# Reshaping a minibinder against a Vsr endonuclease

Target, the very short patch repair (Vsr) endonuclease from Fibrobacter, or possibly one domain of it: MAARVKKKKPMTRSQMMGAVHSENTKPEVIVRKSLFHAGFRYRLHRRDLPGTPDIFVQRYGVAIFVNGCFWHQHGCKLTSRPKSNSDFWNNKFDNNIVRDIKTQHQLSLMGIRVAVIWECSLRADARVDSALVLERLENFIKSDEETIEL

Starting minibinder, 93 residues: SEEEFERLLESLPEKDQSPFRHLHRIFRAAREHLASQSGEAADSALRFVVLYLRRAYRFFAAFLGGSSREIMRRLYRRTLRILRRVYRERRRQ

In silico complex, binder last:
């Protein structure tokens, strides 16, 4: 009994997204799989760049941040209202927002284009189909647009 | 001014004051960041400052209702006017 390496038919984006959601895949991994499926090459967690982007697509000069909605205070359903004496009210969220402003500005001054993808946009129950969100990311990478938020 | 802001806070129900303090703190830091830029760097600084202030405003306004929410909306619009004035000054340099 011999296993053969067969040339697979390319999965459609819809087929790939169906598998991703059925496996309850984490947001950052969803993005990496989508980029790999689309043929992009990338590096992970570039510590030499401001903010240590989760994914860096070097050929296009694109830094991708996959933000957890709670820690970055997106303001969506996943952002629960903290209690009055929680870590939130100790300026932790304010500091994160200010740091994000400075980080993205620093990247822009370096000529690096920035995409921010929120975890809520990649859920199976998202208002907009996550496959469409990832298609918009691909189009952004290949474009000359400076920033996008998904 | 800081004095005007503290007077505004005193006019609000105590339960509504914390969202205003947080938004104001973010505004001050964003203004300082923008004010430290000049020329073309100010262009991109303004874009990111406005983007994140809008997000912060929407988040903190969600904790408020009635007149407090409207007061925060007016404060936010005034904040944007101040930032645009700072931008124009920094862009010339």
């Amino acid at each position: 009994m011999a296993a053969r390496v067969k040339k697979k038919k390319p999965m459609t984006r819809s087929q790939m997204m169906g598998a991703v959601h059925s496996e309850n895949t984490k947001p950052e991994v969803i993005v990496r799989k989508s980029l790999f499926h689309a043929g992009f090459r990338y590096r992970l967690h570039r510590r030499d760049l401001p903010g240590t982007p989760d994914i860096f697509v070097q050929r296009y000069g694109v830094a991708i941040f996959v933000n957890g909605c709670f820690w970055h205070q997106h303001g969506c359903k996943l952002t629960s209202r903290p209690k009055s004496n929680s870590d939130f009210w100790n300026n932790k969220f304010d500091n994160n927002i200010v740091r994000d402003i400075k980080t993205q500005h620093q990247l822009s001054l370096m000529g690096i284009r920035v995409a921010v993808i929120w975890e809520c946009s990649l859920r199976a129950d998202a208002r907009v189909d996550s496959a469409l969100v990832l298609e918009r990311l691909e189009n952004f990478i290949k474009s000359d647009e400076e920033t996008i938020e998904l | 001014s800081e004095e005007e802001f503290e007077r505004l806070l005193e006019s609000l129900p105590e339960k509504d004051q914390s969202p205003f303090r947080h938004l104001h703190r973010i505004f001050r830091a964003a203004r300082e960041h923008l004010a430290s830029q000049s020329g073309e760097a100010a262009d991109s600084a303004l874009r990111f400052v406005v983007l994140y202030l809008r997000r912060a405003y929407r988040f903190f306004a969600a904790f408020l209702g009635g007149s407090s929410r409207e007061i925060m909306r007016r404060l936010y619009r005034r904040t944007l006017r101040i930032l645009r004035r700072v931008y124009r000054e920094r862009r010339r340099q």

The binder lays helices 2 and 3 against a mostly helical stretch of the target, from about W89 to S108. Target F93, I97, V98 and I101 offer hydrophobic surface, flanked by polar D94, Q104 and H105, with acidic E146 and E149 nearby.

Every structure here is a computer model, and every binding effect is predicted from such models rather than measured. Each design makes its changes on the incumbent, the best design so far, and is compared with it.

## Helix 2 and the middle of helix 3

The first design combines I26F and F48Y. Binder I26 rests on target D94 and I97, and F48 lies against target Q104, H105 and S108. I'd call the pair a heavy loser for predicted binding. No reliable pose emerges, so there are no new contacts to read. A bulkier ring at 26 or an added hydroxyl at 48 may not fit, but either could be responsible.

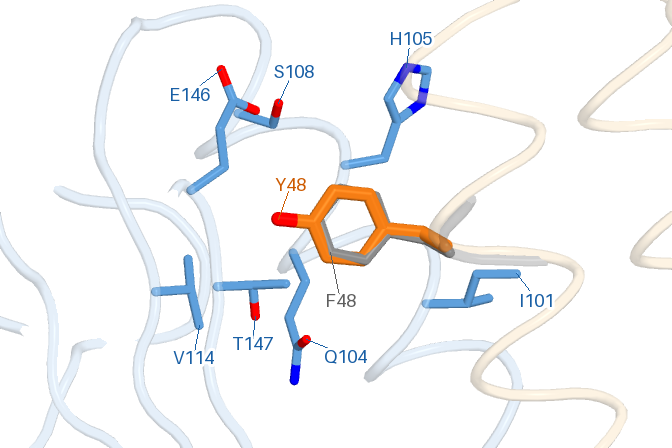
Binder change F48Y near target Q104, H105 and S108, with the old side chain gray, the new one orange and target residues blue. These views use one predicted model apiece and draw its polar contacts as dashes; the text counts only contacts that most of the models share.

Next is L23F, at a helix 2 position with no lasting target contact. The predicted binding call is a gain, and this design becomes the incumbent. F23 makes no steady contact either, but binder H33 now reaches target I101, and the A45 backbone hydrogen-bonds to target H105. The ring may act indirectly, adjusting how the binder's helices sit together.

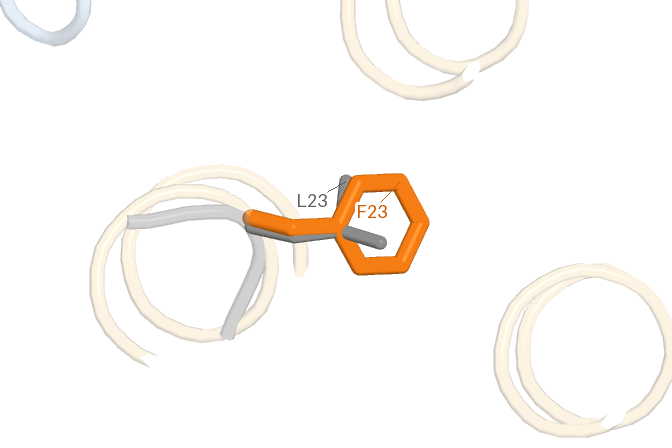
Binder change L23F, with no target residue close enough to draw.

A30I enlarges a helix 2 alanine that only grazes target I101. The computed outcome, relative to the incumbent, is a large loss. I30 does pack against I101, but binder H33 loses that residue and I26 loses target F93. The branched side chain probably props the helix away, so its new contact comes at the expense of existing ones.

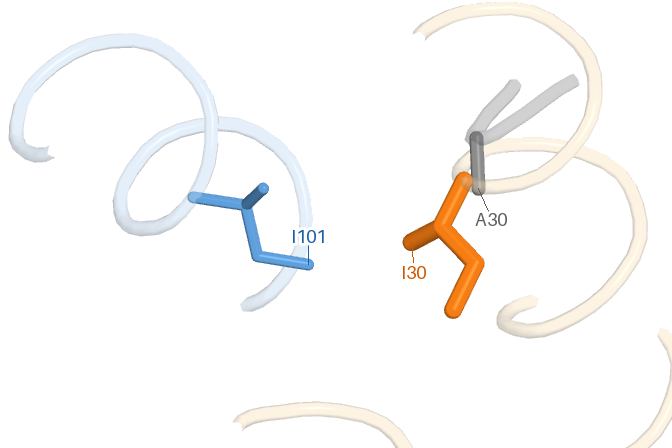
Binder change A30I beside target I101.

## Along helix 3

The following design pairs A45V with R54G. Binder A45 nestles against target H105 and hydrogen-bonds to it through the backbone, while R54 has no regular partner on the target. The predicted verdict: a loss. The binder shifts, V45 meets target E146 instead, and binder I26 and A29 leave target D94 and V98. Valine may be too large beside H105, though glycine at 54 could also weaken the helix.

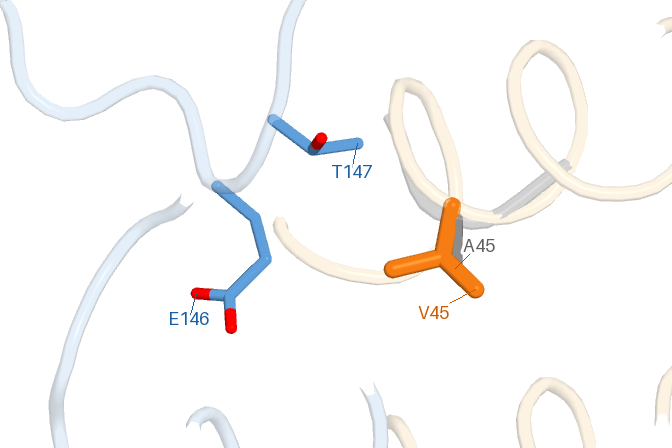
Binder change A45V near target E146 and T147, with the old binder laid onto the new pose.

H22W and Y52W arrive together. Binder H22 packs and hydrogen-bonds with target W89 and D94. Y52 covers target I97, D100, I101 and Q104, hydrogen-bonding to Q104. For this variant, we'd expect binding to be much weaker than the incumbent's. The model finds no dependable placement. Tryptophan probably crowds one or both sites, and it cannot simply reproduce the old hydrogen-bond geometry.

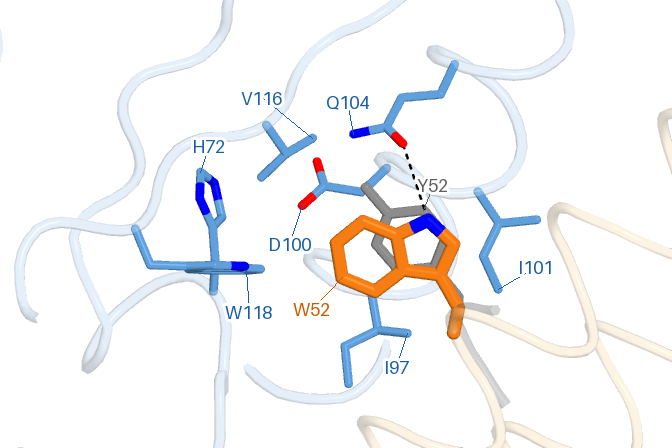
Binder change Y52W among target I97, D100, I101, Q104 and W118.

Next come R47H and F63L. Binder R47 forms a salt bridge with target E146. F63 sits against target P82, F88 and W89, with a backbone hydrogen bond to R81. The modelled complex binds about as tightly as the incumbent's, and the incumbent stays. H47 packs against and hydrogen-bonds to target T147, while L63 only brushes R81. Either the old contacts contribute little, or the two changes offset each other.

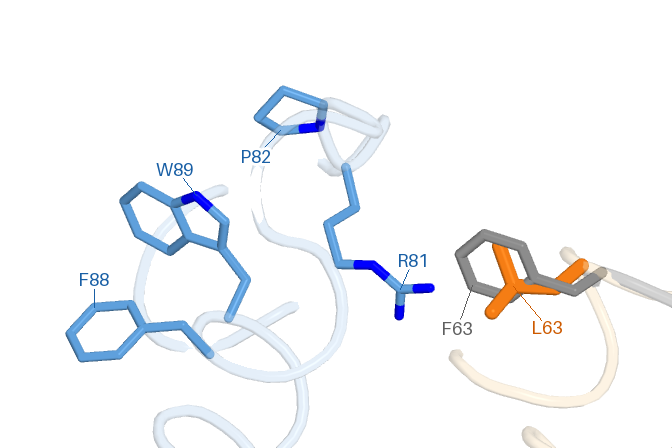
Binder change F63L near target R81, P82, F88 and W89.

S44I replaces a binder serine that hydrogen-bonds to target H105. I'd call it a loser for predicted binding. I44 packs against H105, but binder A45 loses its hold on that histidine and F48 slips off target S108. Isoleucine has no hydroxyl to offer, and its bulk probably disturbs the close fit of its neighbors.

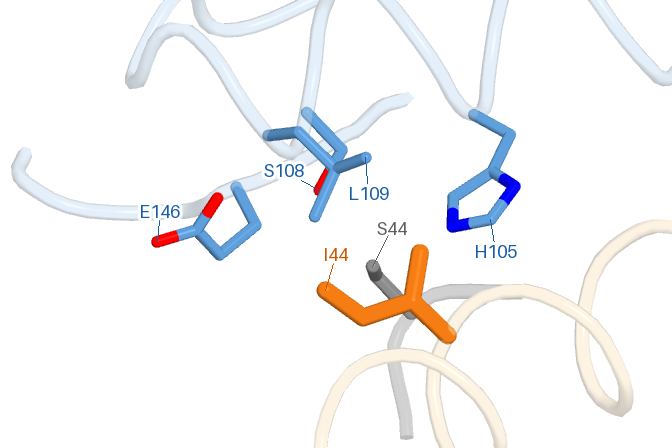
Binder change S44I near target H105, S108 and L109.

F59I and L64A alter the far end of helix 3 and the loop beyond. Binder F59 contacts target Q73 and F93, and L64 skims target R81. The predicted call is a loss. I59 keeps Q73 and reaches target H74 and G75 but leaves F93, as do binder I26 and F60. A64 has no stable contact. Loosened packing around F93 is a plausible cause, though the two changes cannot be separated.

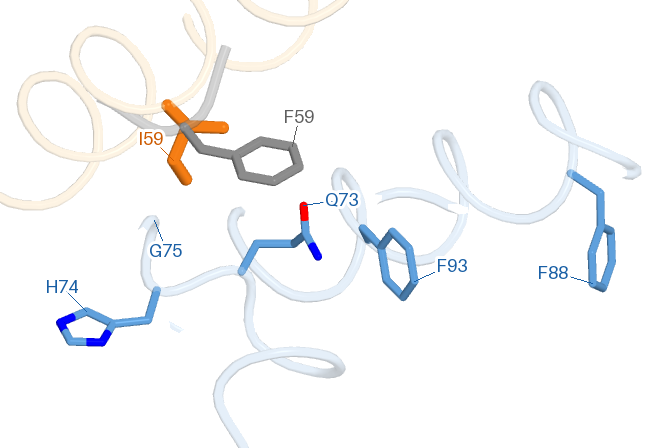
Binder change F59I near target Q73, H74, G75 and F93.

## Around target D94, Q104 and E149

The next pair is R25L and L51R. Binder R25 hydrogen-bonds to target N91 and forms a salt bridge with D94, whereas L51 hardly reaches target E149. Against the incumbent, the computed outcome is a loss. R51 gains a salt bridge to E149 and a hydrogen bond to target T147, but L25 merely grazes D94, and binder F48 loses T147. Taking away the positive partner of D94 may cost more than the new arginine returns.

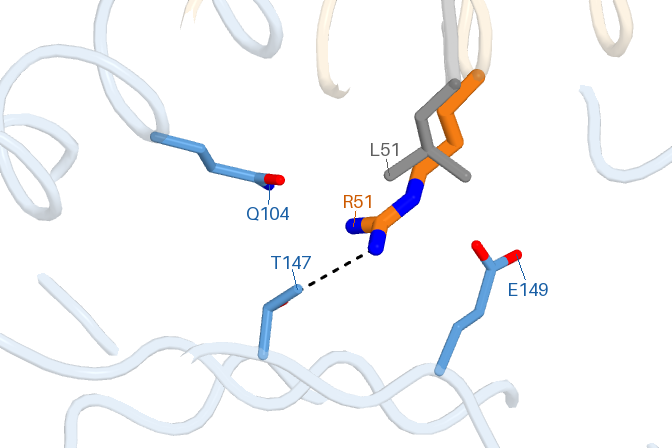
Binder change L51R near target Q104, T147 and E149.

A41M is then tried with F48M. The backbone of binder A41 hydrogen-bonds to target H105, and F48 spans target Q104, H105, S108 and T147. The predicted verdict: a large loss. The binder moves, M41 lands on target E146, and M48 retains only Q104. Flexible methionine may be a poor substitute for a flat ring, and extra bulk at 41 may also push the helix off H105.

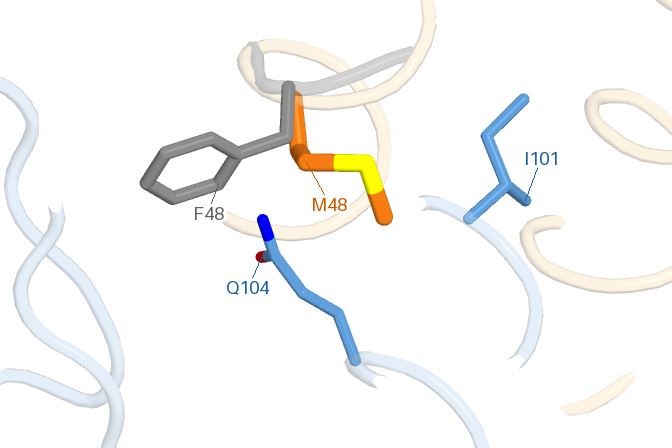
Binder change F48M near target I101 and Q104, with the old binder laid onto the new pose.

L51R returns, now with F60Y. Binder L51 makes only glancing contact with target E149, and F60 packs against target W89 and F93. We'd expect binding to be stronger than the incumbent's, so both changes carry forward.

R51 again bonds to target T147 and E149. Y60 keeps F93, trades W89 for N90, and hydrogen-bonds to the target's N90 backbone and D94. Tyrosine seems suited to this border between oily and polar surface. Neither change is tested alone, but the contrast with the R25L design suggests that keeping R25, adding Y60, or both, matters.

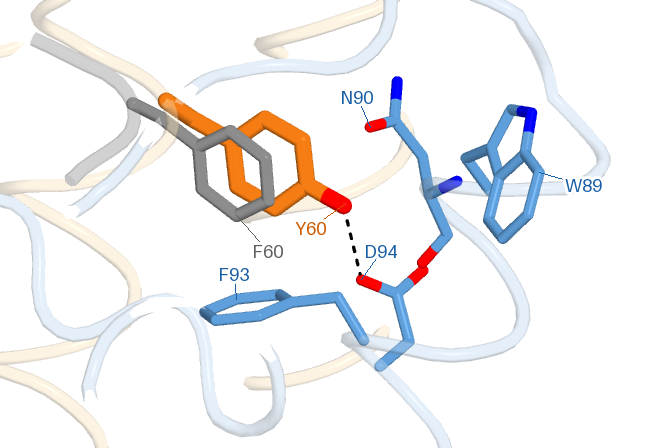
Binder change F60Y near target W89, N90, F93 and D94.

Y52I and A62W follow. Binder Y52 still stretches from target I97 to its hydrogen-bond partner Q104, while A62 just brushes target R81. The complex is predicted to bind far less tightly than the incumbent's. I52 touches only target I101. W62 spreads over target T79, S80 and R81, and helix 2 gains contacts with target W89. These peripheral additions probably cannot replace the central tyrosine, although W62 may do harm itself.

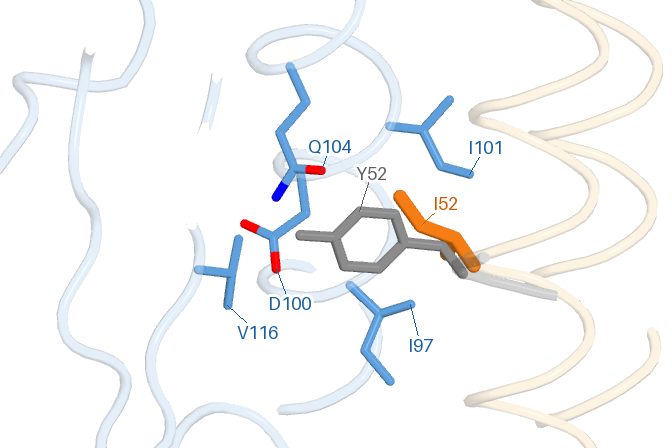
Binder change Y52I among target I97, D100, I101 and Q104.

## Along the target helix, from N90 to H105

V49I is paired with F63E. Binder V49 sits at the edge of contact with target I101, and F63 now lies against target R81 and N85. I'd call the pair a winner for predicted binding, and it becomes the incumbent. I49 packs against I101, which binder H33 gives up, and E63 only skims target N90. The extra carbon at 49 may fill a small gap, while glutamate may suit an exposed position. The credit cannot be divided.

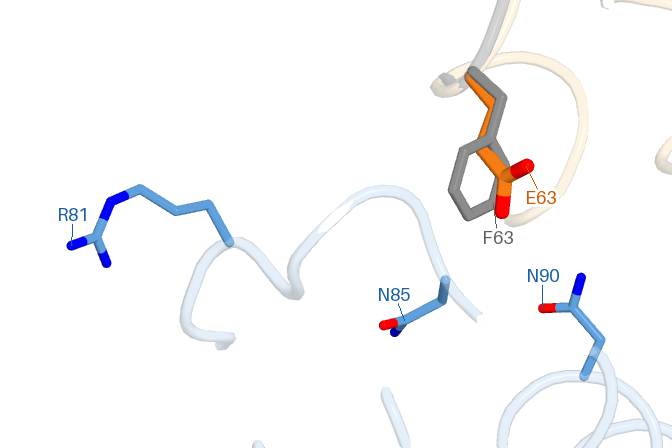
Binder change F63E near target R81, N85 and N90.

Then come A56I and E63L. Binder A56 lightly touches target F93, and E63 does the same with target N90. The predicted call is a large loss. I56 packs against target I97, and L63 has no lasting partner. Binder F48 loses target V114, I49 loses I101, and R51 loses its salt bridge to E149. Since leucine at 63 appeared earlier in a neutral pair, I suspect I56 wedges helix 3 away, though this is not isolated.

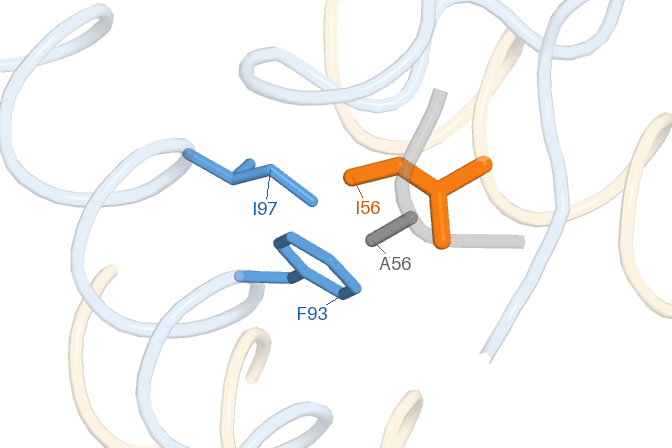
Binder change A56I beside target F93 and I97.

A30N puts a polar side chain where the binder's alanine grazes target I101. The computed outcome, measured against the incumbent's model, is a loss. N30 makes no closer contact, and binder I49 loses I101. With both isoleucine and asparagine faring worse than alanine, limited room is the simplest explanation.

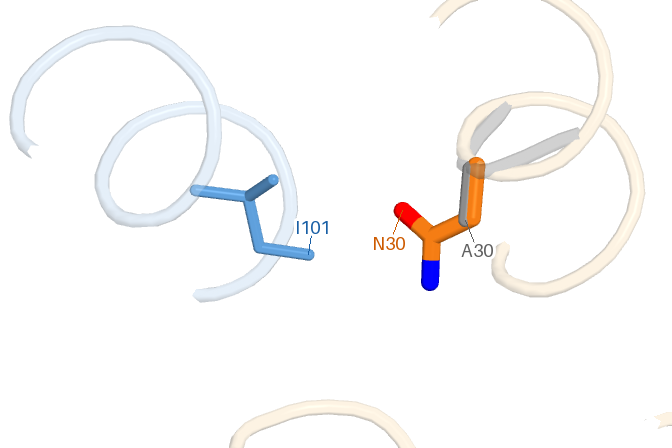
Binder change A30N beside target I101.

A45G removes the methyl group from binder A45, which packs against target H105 and hydrogen-bonds to it through the backbone. The predicted verdict is neutral, and the incumbent stays. G45 gives up the packing but keeps the hydrogen bond. Together with the valine design, this suggests that a close backbone approach matters more here than side-chain contact.

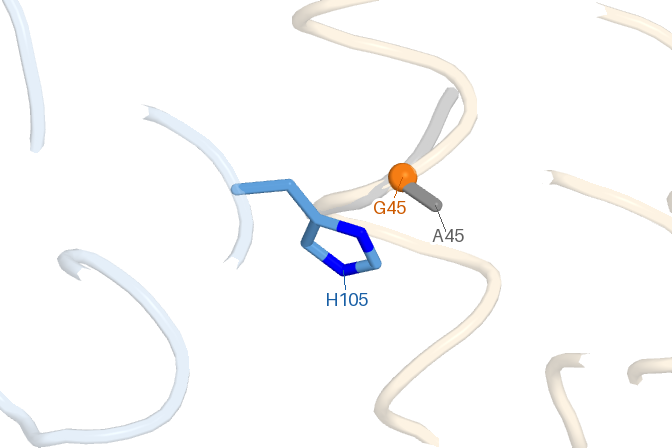
Binder change A45G beside target H105.

## What this target wants

The best design carries L23F, V49I, L51R, F60Y and F63E. It has a confidently modelled interface and is predicted to bind far better than the start.

Final sequence: SEEEFERLLESLPEKDQSPFRHFHRIFRAAREHLASQSGEAADSALRFIVRYLRRAYRFYAAELGGSSREIMRRLYRRTLRILRRVYRERRRQ

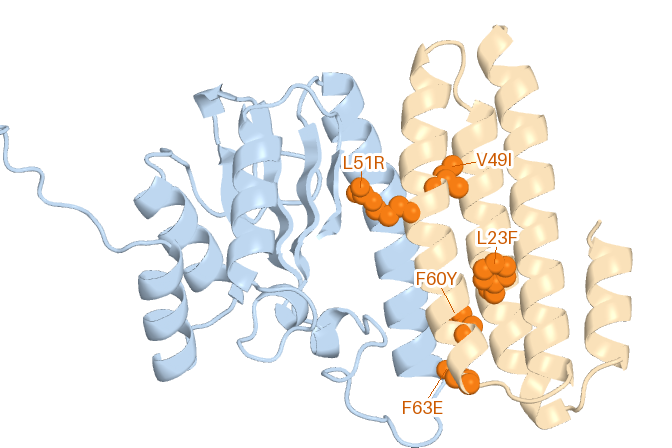
The final complex, with the target pale blue, the binder pale orange and side chains that differ from the start as orange spheres.

The predictions favor an aromatic center on helix 3, with F48 against target Q104, H105 and S108, and Y52 lying from I97 to Q104. Every design replacing either fares much worse, though always alongside another change. Binder I26, I49 and F59 cover the target's hydrophobic F93, I97 and I101, and F23 appears to help from behind the interface.

Around that center, the models favor matched polar partners. Binder H22, R25 and Y60 converge on target D94, and R51 and R55 pair with target E149. Target H105 is best served by small residues: serine at binder position 44, alanine or glycine at 45, and probably alanine at 41. Position 63 does not seem to need a ring.

The predictions argue against enlarging binder A30, and probably A56, against bulk beside target H105, and against removing the positive charge facing target D94. A new contact deserves trust only when the contacts around it survive.